Client: The target is an ATP-dependent zinc protease from Endozoicomonadaceae: MLCYIGLLLSAATSVATPDPSSSPQTCGGKTIVGPTVYVQIEEANQLYLARTDTGSTNVSLHAWDLQIDNPAKEMRDNLGKIVRFKTANEKGQQVTGRARIVDTVKIRSSNGSERRYVVELTIPYAGGRKVVEANLSEREKMTYPLLLGRNWLAGNYLVDVELPEFKP

The starting minibinder is: QRRRLRRYPGESQRGGDGEPVIVEAEEPFPDDPSDVRSYDLLVRRDEDAPARRLPNAAVQRFEEDGQTRYLIAYNGLAYTVNAQ

Predicted starting complex, target first:
């Protein structure tokens, strides 16, 4: 797999620090992203500064106040239904999102375990448009309400940890 | 450009350096913060510099320190501009 690292290093950055390149850099047909990246979540109609997270299988989105019309008692009996949820980006902007429930997952932490809904989210970036499974999770403190796991990265994106980060 | 462009002073968000830019658009940006829309934008460092084209850039309104601003994101580029 041939990488375009030489162009990344030799192009705009070898001159005075002008505007960044407007074209996405690629390696072997995959788009290069940094440790953070701005993406849109279509189901929330909002921009997020996301952290790329190669240590996680799935995308994770901060969400709370989940509402399902005609909810079933058991979480698995709500598969296929639309959940409405509150969410917020890193700037604290709150919106309501709507997404289809496709699974549940058990999440373990230092405080035990809990079961969370998994929804389909559509997260386009740089000419790619990916529908991915994302768990909805409420967290007390977070710099990045959206984490982009391997199910978003795989096949389309490579993480270059040396790229400059956007700051929240 | 024969049509009058709306000009928005702002700054680049890359690396947190905040280098000044001017963003030019043909259409007004959205009033509703929950309404992310795509725009064909031009971005330049100053009035005399060549413009970079950002086709289909995403634009979202937000409030910061009591001021209305817009976040603009395109292919690893990001800018914040002031409302006019």

Consultant: All structures here are computed, so every effect on binding is a prediction rather than a measurement.

Client: What does R45N + A78M do?

Consultant: It is predicted to bind worse, so the starting design stays. Binder Ala78, on a strand, rests against target Tyr38 and Phe166; methionine keeps only Tyr38, perhaps being too long for that space. Binder loop residue Arg45 only grazes the target, and asparagine makes no lasting contact.

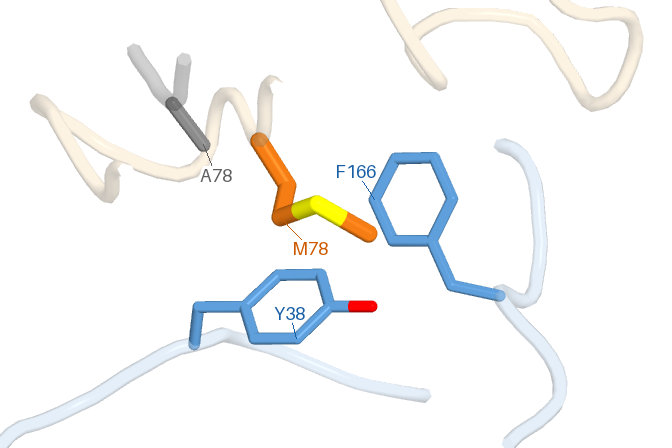
A78M near target Tyr38 and Phe166, with the old side chain gray, the new one orange and target residues blue. The close-ups each come from a single predicted structure, whose polar contacts are dashed; the text follows the consensus of the predictions, so the two can differ.

Client: And R45Q + R52F?

Consultant: Predicted binding is essentially unchanged, and neither mutation is kept. Binder Arg52, on a strand, hydrogen-bonds to the target's Asp19 backbone and lies against Asp19, Ser21 and Ser22. Phenylalanine touches only Asp19, suggesting the arginine's interactions are dispensable. Binder Gln45 finds no steady partner.

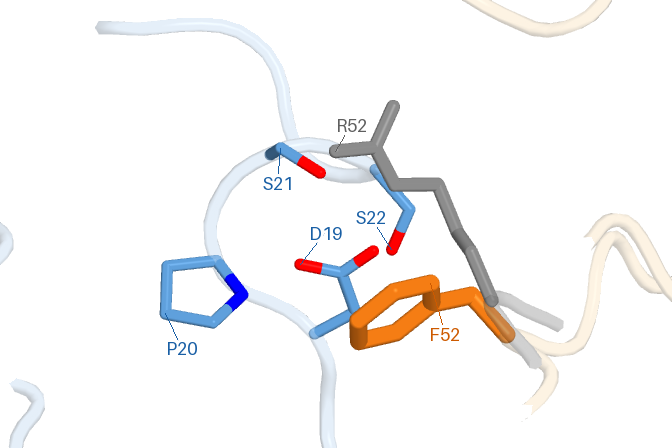
R52F beside target Asp19, Pro20, Ser21 and Ser22.

Client: How about R14L + R52E?

Consultant: This candidate outperforms the start in silico and becomes the best design so far. In a binder loop, Leu14 retains the arginine's contact with target Phe166 and adds Pro164, both natural partners for a hydrophobic side chain. Binder Glu52 merely brushes target Pro20 through Ser22. Leucine offers the clearer explanation, though the effects aren't separated.

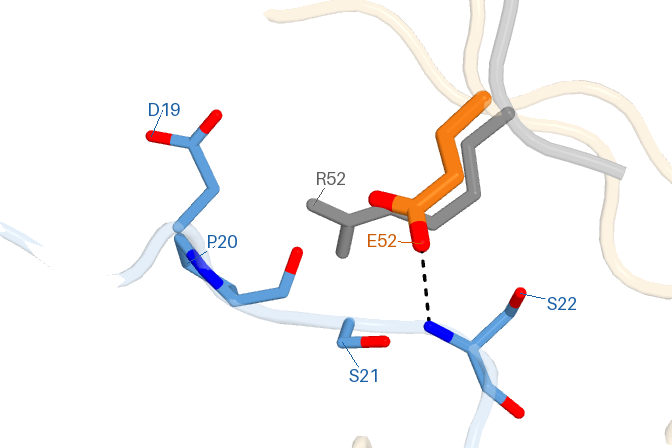
R52E beside target Asp19, Pro20, Ser21 and Ser22.

Client: What happens with Q13H + L71I?

Consultant: Predicted binding is sharply reduced, so both are dropped. Binder Leu71, on a strand, contacts target Tyr38, Leu47 and Lys91; isoleucine, branching nearer the backbone, reaches only Tyr38. Binder His13 sits against target Phe166, which glutamine only skims, but its loop neighbors suffer: Leu14 loses its packing, and Gly15 its backbone hydrogen bond to target Glu165.

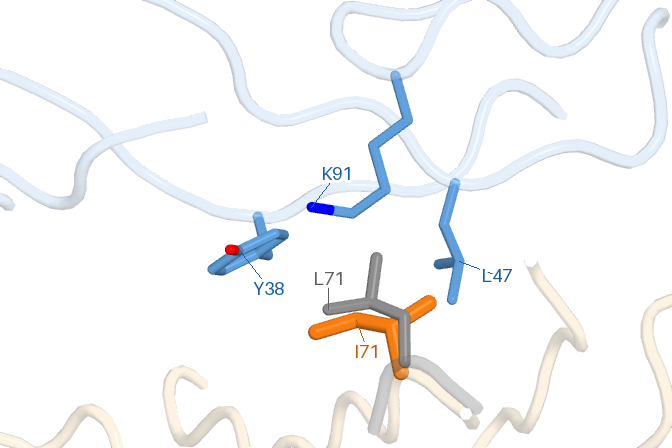
L71I with target Tyr38, Leu47 and Lys91.

Client: What about E52Y + L71D?

Consultant: It is expected to be a far weaker binder and is discarded. No reliable binding arrangement emerges, leaving new contacts unknown. Binder Glu52 has little contact to lose, so I suspect Asp71, which brings a charge to where leucine meets target Tyr38 and Leu47.

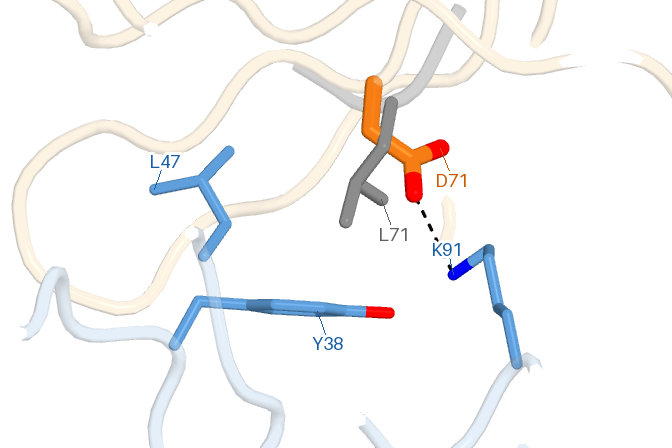
L71D with target Tyr38, Leu47 and Lys91.

Client: How does G15H + F62D fare?

Consultant: It underperforms in silico and isn't retained. Binder His15 trades glycine's backbone bond to target Glu165 for one to the Pro20 backbone. On a binder strand, Asp62 forms a salt bridge with target Lys91, replacing phenylalanine's packing against Lys91 and Gln93. The binder shifts, pulling its Leu14 off target Pro164 and Phe166, and the new interactions apparently don't compensate.

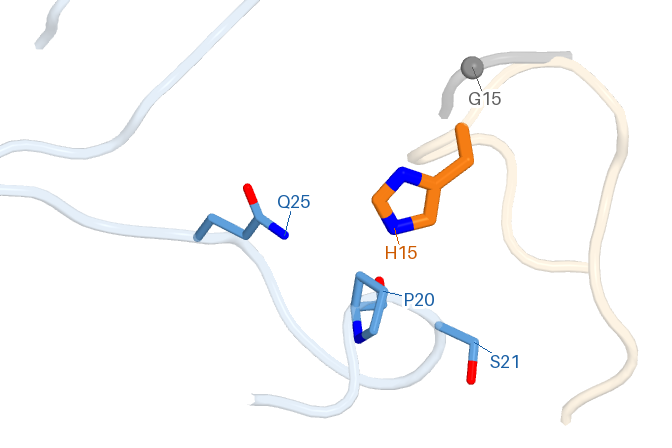
G15H near target Pro20, Ser21 and Gln25, with the old binder superimposed on the new pose.

Client: And L14Q + N75P?

Consultant: Predicted binding improves, making this the best design so far. Binder loop residue Asn75 hydrogen-bonds to target Ser22 and Tyr125 and touches Pro24 and Ala126. Proline gives up those bonds but nestles against Pro24, Tyr125 and Ala126, and may stiffen the loop. Binder Gln14 keeps target Phe166 but loses Pro164, so proline is the likelier contributor.

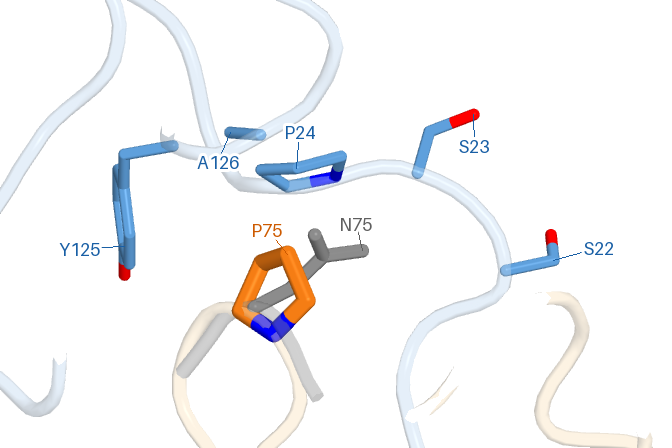
N75P among target Ser22, Pro24, Tyr125 and Ala126.

Client: What comes of A58V + A73E?

Consultant: It is predicted to bind much worse, with no dependable placement, and is set aside. Both binder alanines lie on strands against target Leu47, with Ala73 also touching Tyr38. Valine may crowd this hydrophobic patch, and glutamate may bury a charge there.

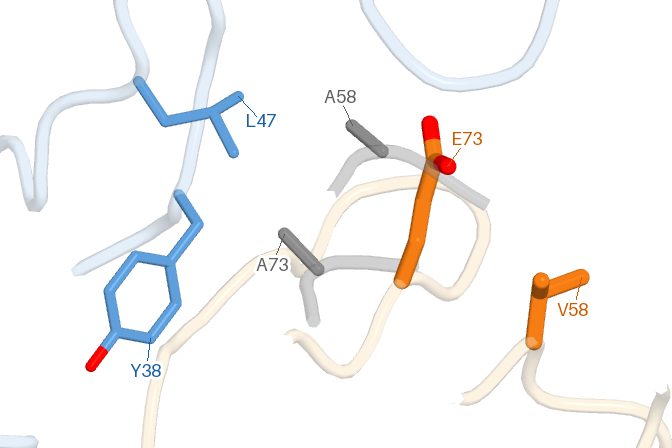
A58V + A73E facing target Tyr38 and Leu47.

Client: What about L54E + P75L?

Consultant: This candidate underperforms badly in silico, so we leave it. The binder's position becomes uncertain. Its Leu54, on a strand, has no stable target contact to lose, whereas replacing its Pro75 removes the ring fitted against target Pro24, Tyr125 and Ala126. Hydrophobicity alone may not suffice there.

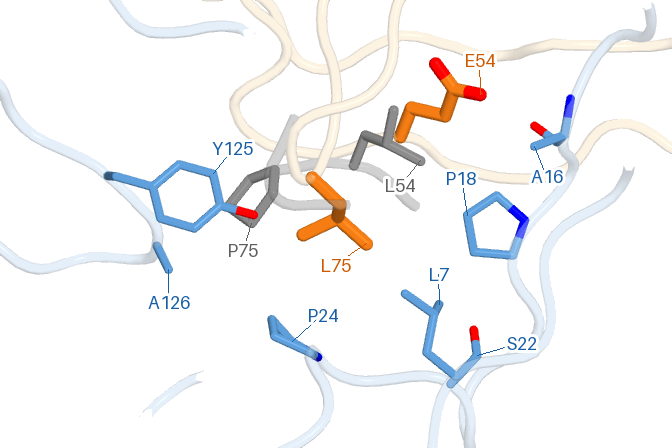
L54E + P75L with target residues including Pro18, Pro24, Tyr125 and Ala126.

Client: And L54Y + A78W?

Consultant: Predicted binding falls steeply, without a convincing complex, and neither mutation survives. Tryptophan probably overfills the space binder Ala78 occupies beside target Tyr38 and Phe166, consistent with the methionine candidate. Binder Tyr54 could also matter, although target contacts don't explain how.

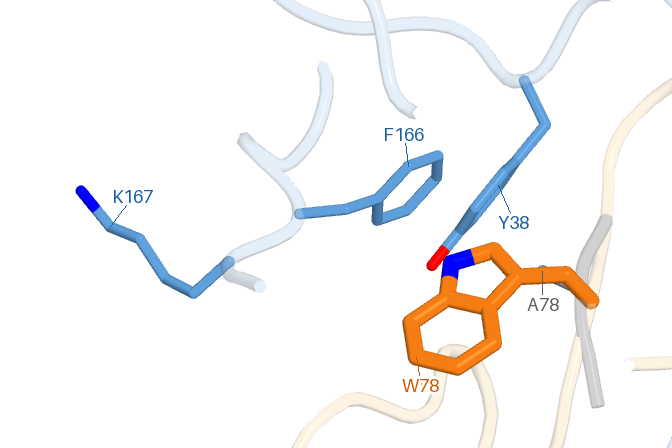
A78W near target Tyr38, Phe166 and Lys167.

Client: How does Q14L + L77V do?

Consultant: It is expected to be a stronger binder and takes over as the best design so far. Binder Leu14 regains target Pro164 alongside Phe166, and binder Gln13 gains a backbone hydrogen bond with target Lys167. On a binder strand, Val77 scarcely meets the target, much like the leucine it replaces, so contacts don't reveal its contribution.

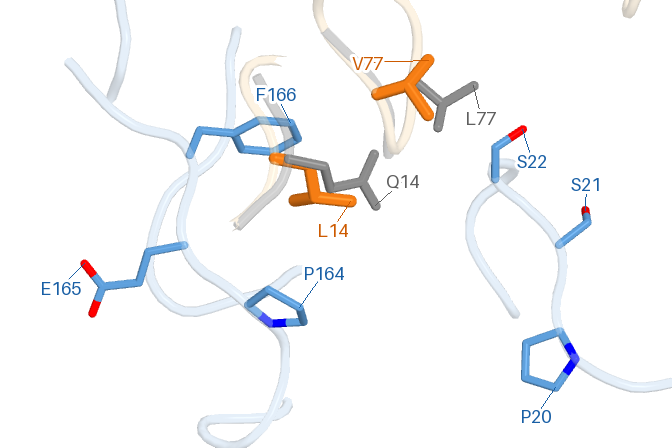
Q14L + L77V with target residues including Ser21, Pro164 and Phe166.

Client: What does V36S + A58Y give?

Consultant: The pair is predicted to bind far worse and is rejected; no trustworthy pose appears. Binder loop residue Val36 covers target Gln40, Asn45, Gln46 and Leu47, and serine offers less nonpolar surface. Binder Tyr58 may also be too large to replace alanine against target Leu47.

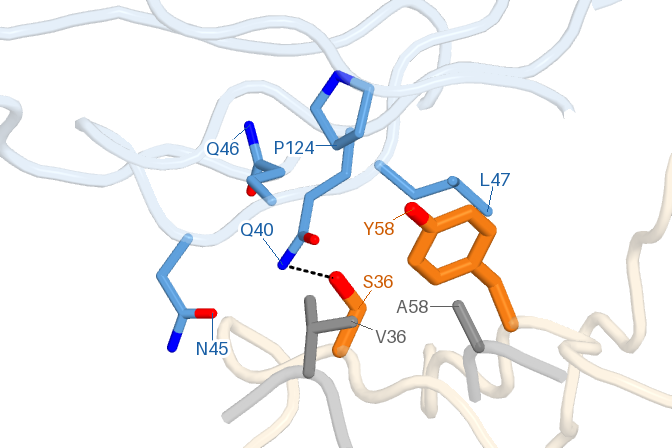
V36S + A58Y near target Gln40, Asn45, Gln46 and Leu47.

Client: How about V36E + P75T?

Consultant: Predicted binding is greatly reduced, so neither carries forward. Binder Glu36 hydrogen-bonds to target Gln40 but abandons Asn45, Gln46 and Leu47. Binder Thr75 holds target Pro24 while losing Tyr125 and Ala126. The binder's Gln60 and Gly76 also lose hydrogen bonds, to target Gln46 and Tyr125 respectively, suggesting both regions loosen.

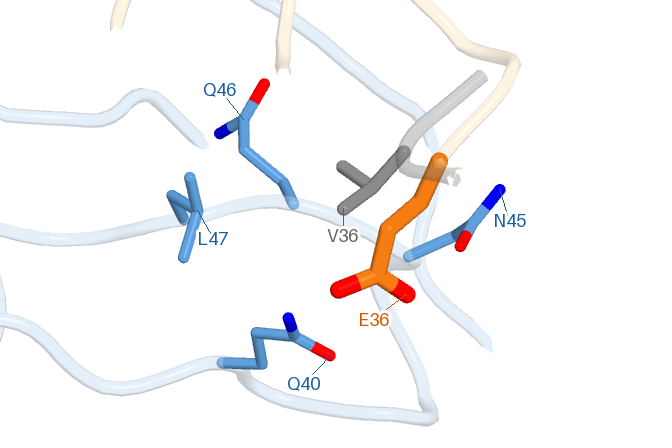
V36E beside target Gln40, Asn45, Gln46 and Leu47.

Client: And Q60I + A78P?

Consultant: It is expected to be a much weaker binder, cannot be placed confidently, and is dropped. Binder Gln60, on a strand, hydrogen-bonds to target Gln46 and the Leu47 backbone, which isoleucine's side chain cannot do. Proline may also distort the binder strand that holds Ala78 against target Tyr38 and Phe166.

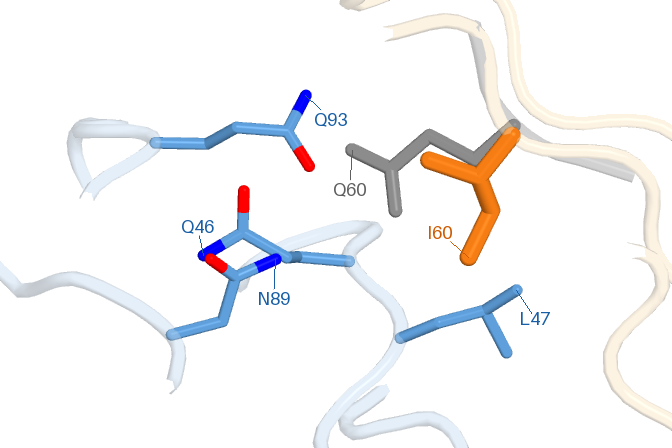
Q60I near target Gln46, Leu47, Asn89 and Gln93, with the variant superimposed on the earlier design's pose.

Client: What happens with R61Q + L71M?

Consultant: It underperforms in silico and isn't adopted. Binder strand residue 61 bonds to target Gln93 through its backbone, and glutamine preserves that. Binder Met71 keeps target Tyr38 but loses Leu47, as isoleucine does, hinting that leucine's shape matters. Binder Glu52 also ends up near the like-charged target Asp19.

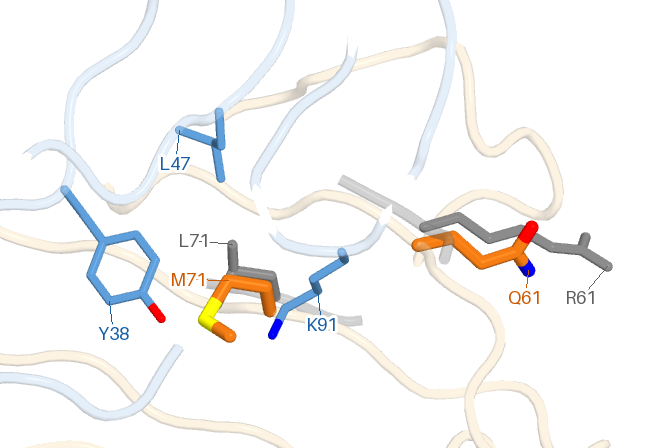
R61Q + L71M with target Tyr38, Leu47 and Lys91.

Client: Which design is best overall?

Consultant: The one carrying R14L + R52E + N75P + L77V, which is predicted to bind far better than the start, with a confidently modeled interface: QRRRLRRYPGESQLGGDGEPVIVEAEEPFPDDPSDVRSYDLLVRRDEDAPAERLPNAAVQRFEEDGQTRYLIAYPGVAYTVNAQ

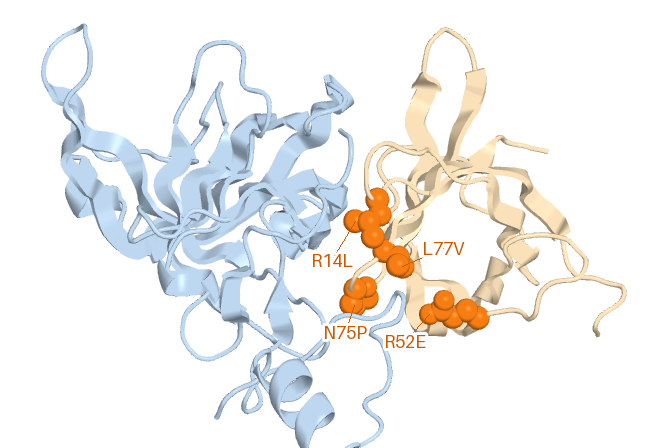
The final complex, with the target pale blue, the binder pale orange and side chains differing from the start as orange spheres.

Client: So what does this target want from a binder?

Consultant: The predictions favor closely fitted nonpolar side chains around target Tyr38, Leu47 and Phe166: on the binder, Leu71, Val36 and small alanines at 58, 73 and 78. They also favor binder Leu14 against target Pro164 and Phe166, binder Pro75 against target Pro24, Tyr125 and Ala126, and binder Phe62 against target Lys91 and Gln93.

On the polar side, they favor keeping binder Gln60 bonded to target Gln46 and Leu47, along with the backbone hydrogen bonds from binder Gln13, Gly15, Ser34, Arg61 and Gly76. Binder Glu52 bonds to target Ser22 in the final model, but that position looks more tolerant.

Because the mutations come in pairs, these individual preferences are inferences. Still, the predictions argue against enlarging those alanines, reshaping binder Leu71, replacing its Pro75, or trading broad packing for a charged side chain, even one that gains a salt bridge or hydrogen bond.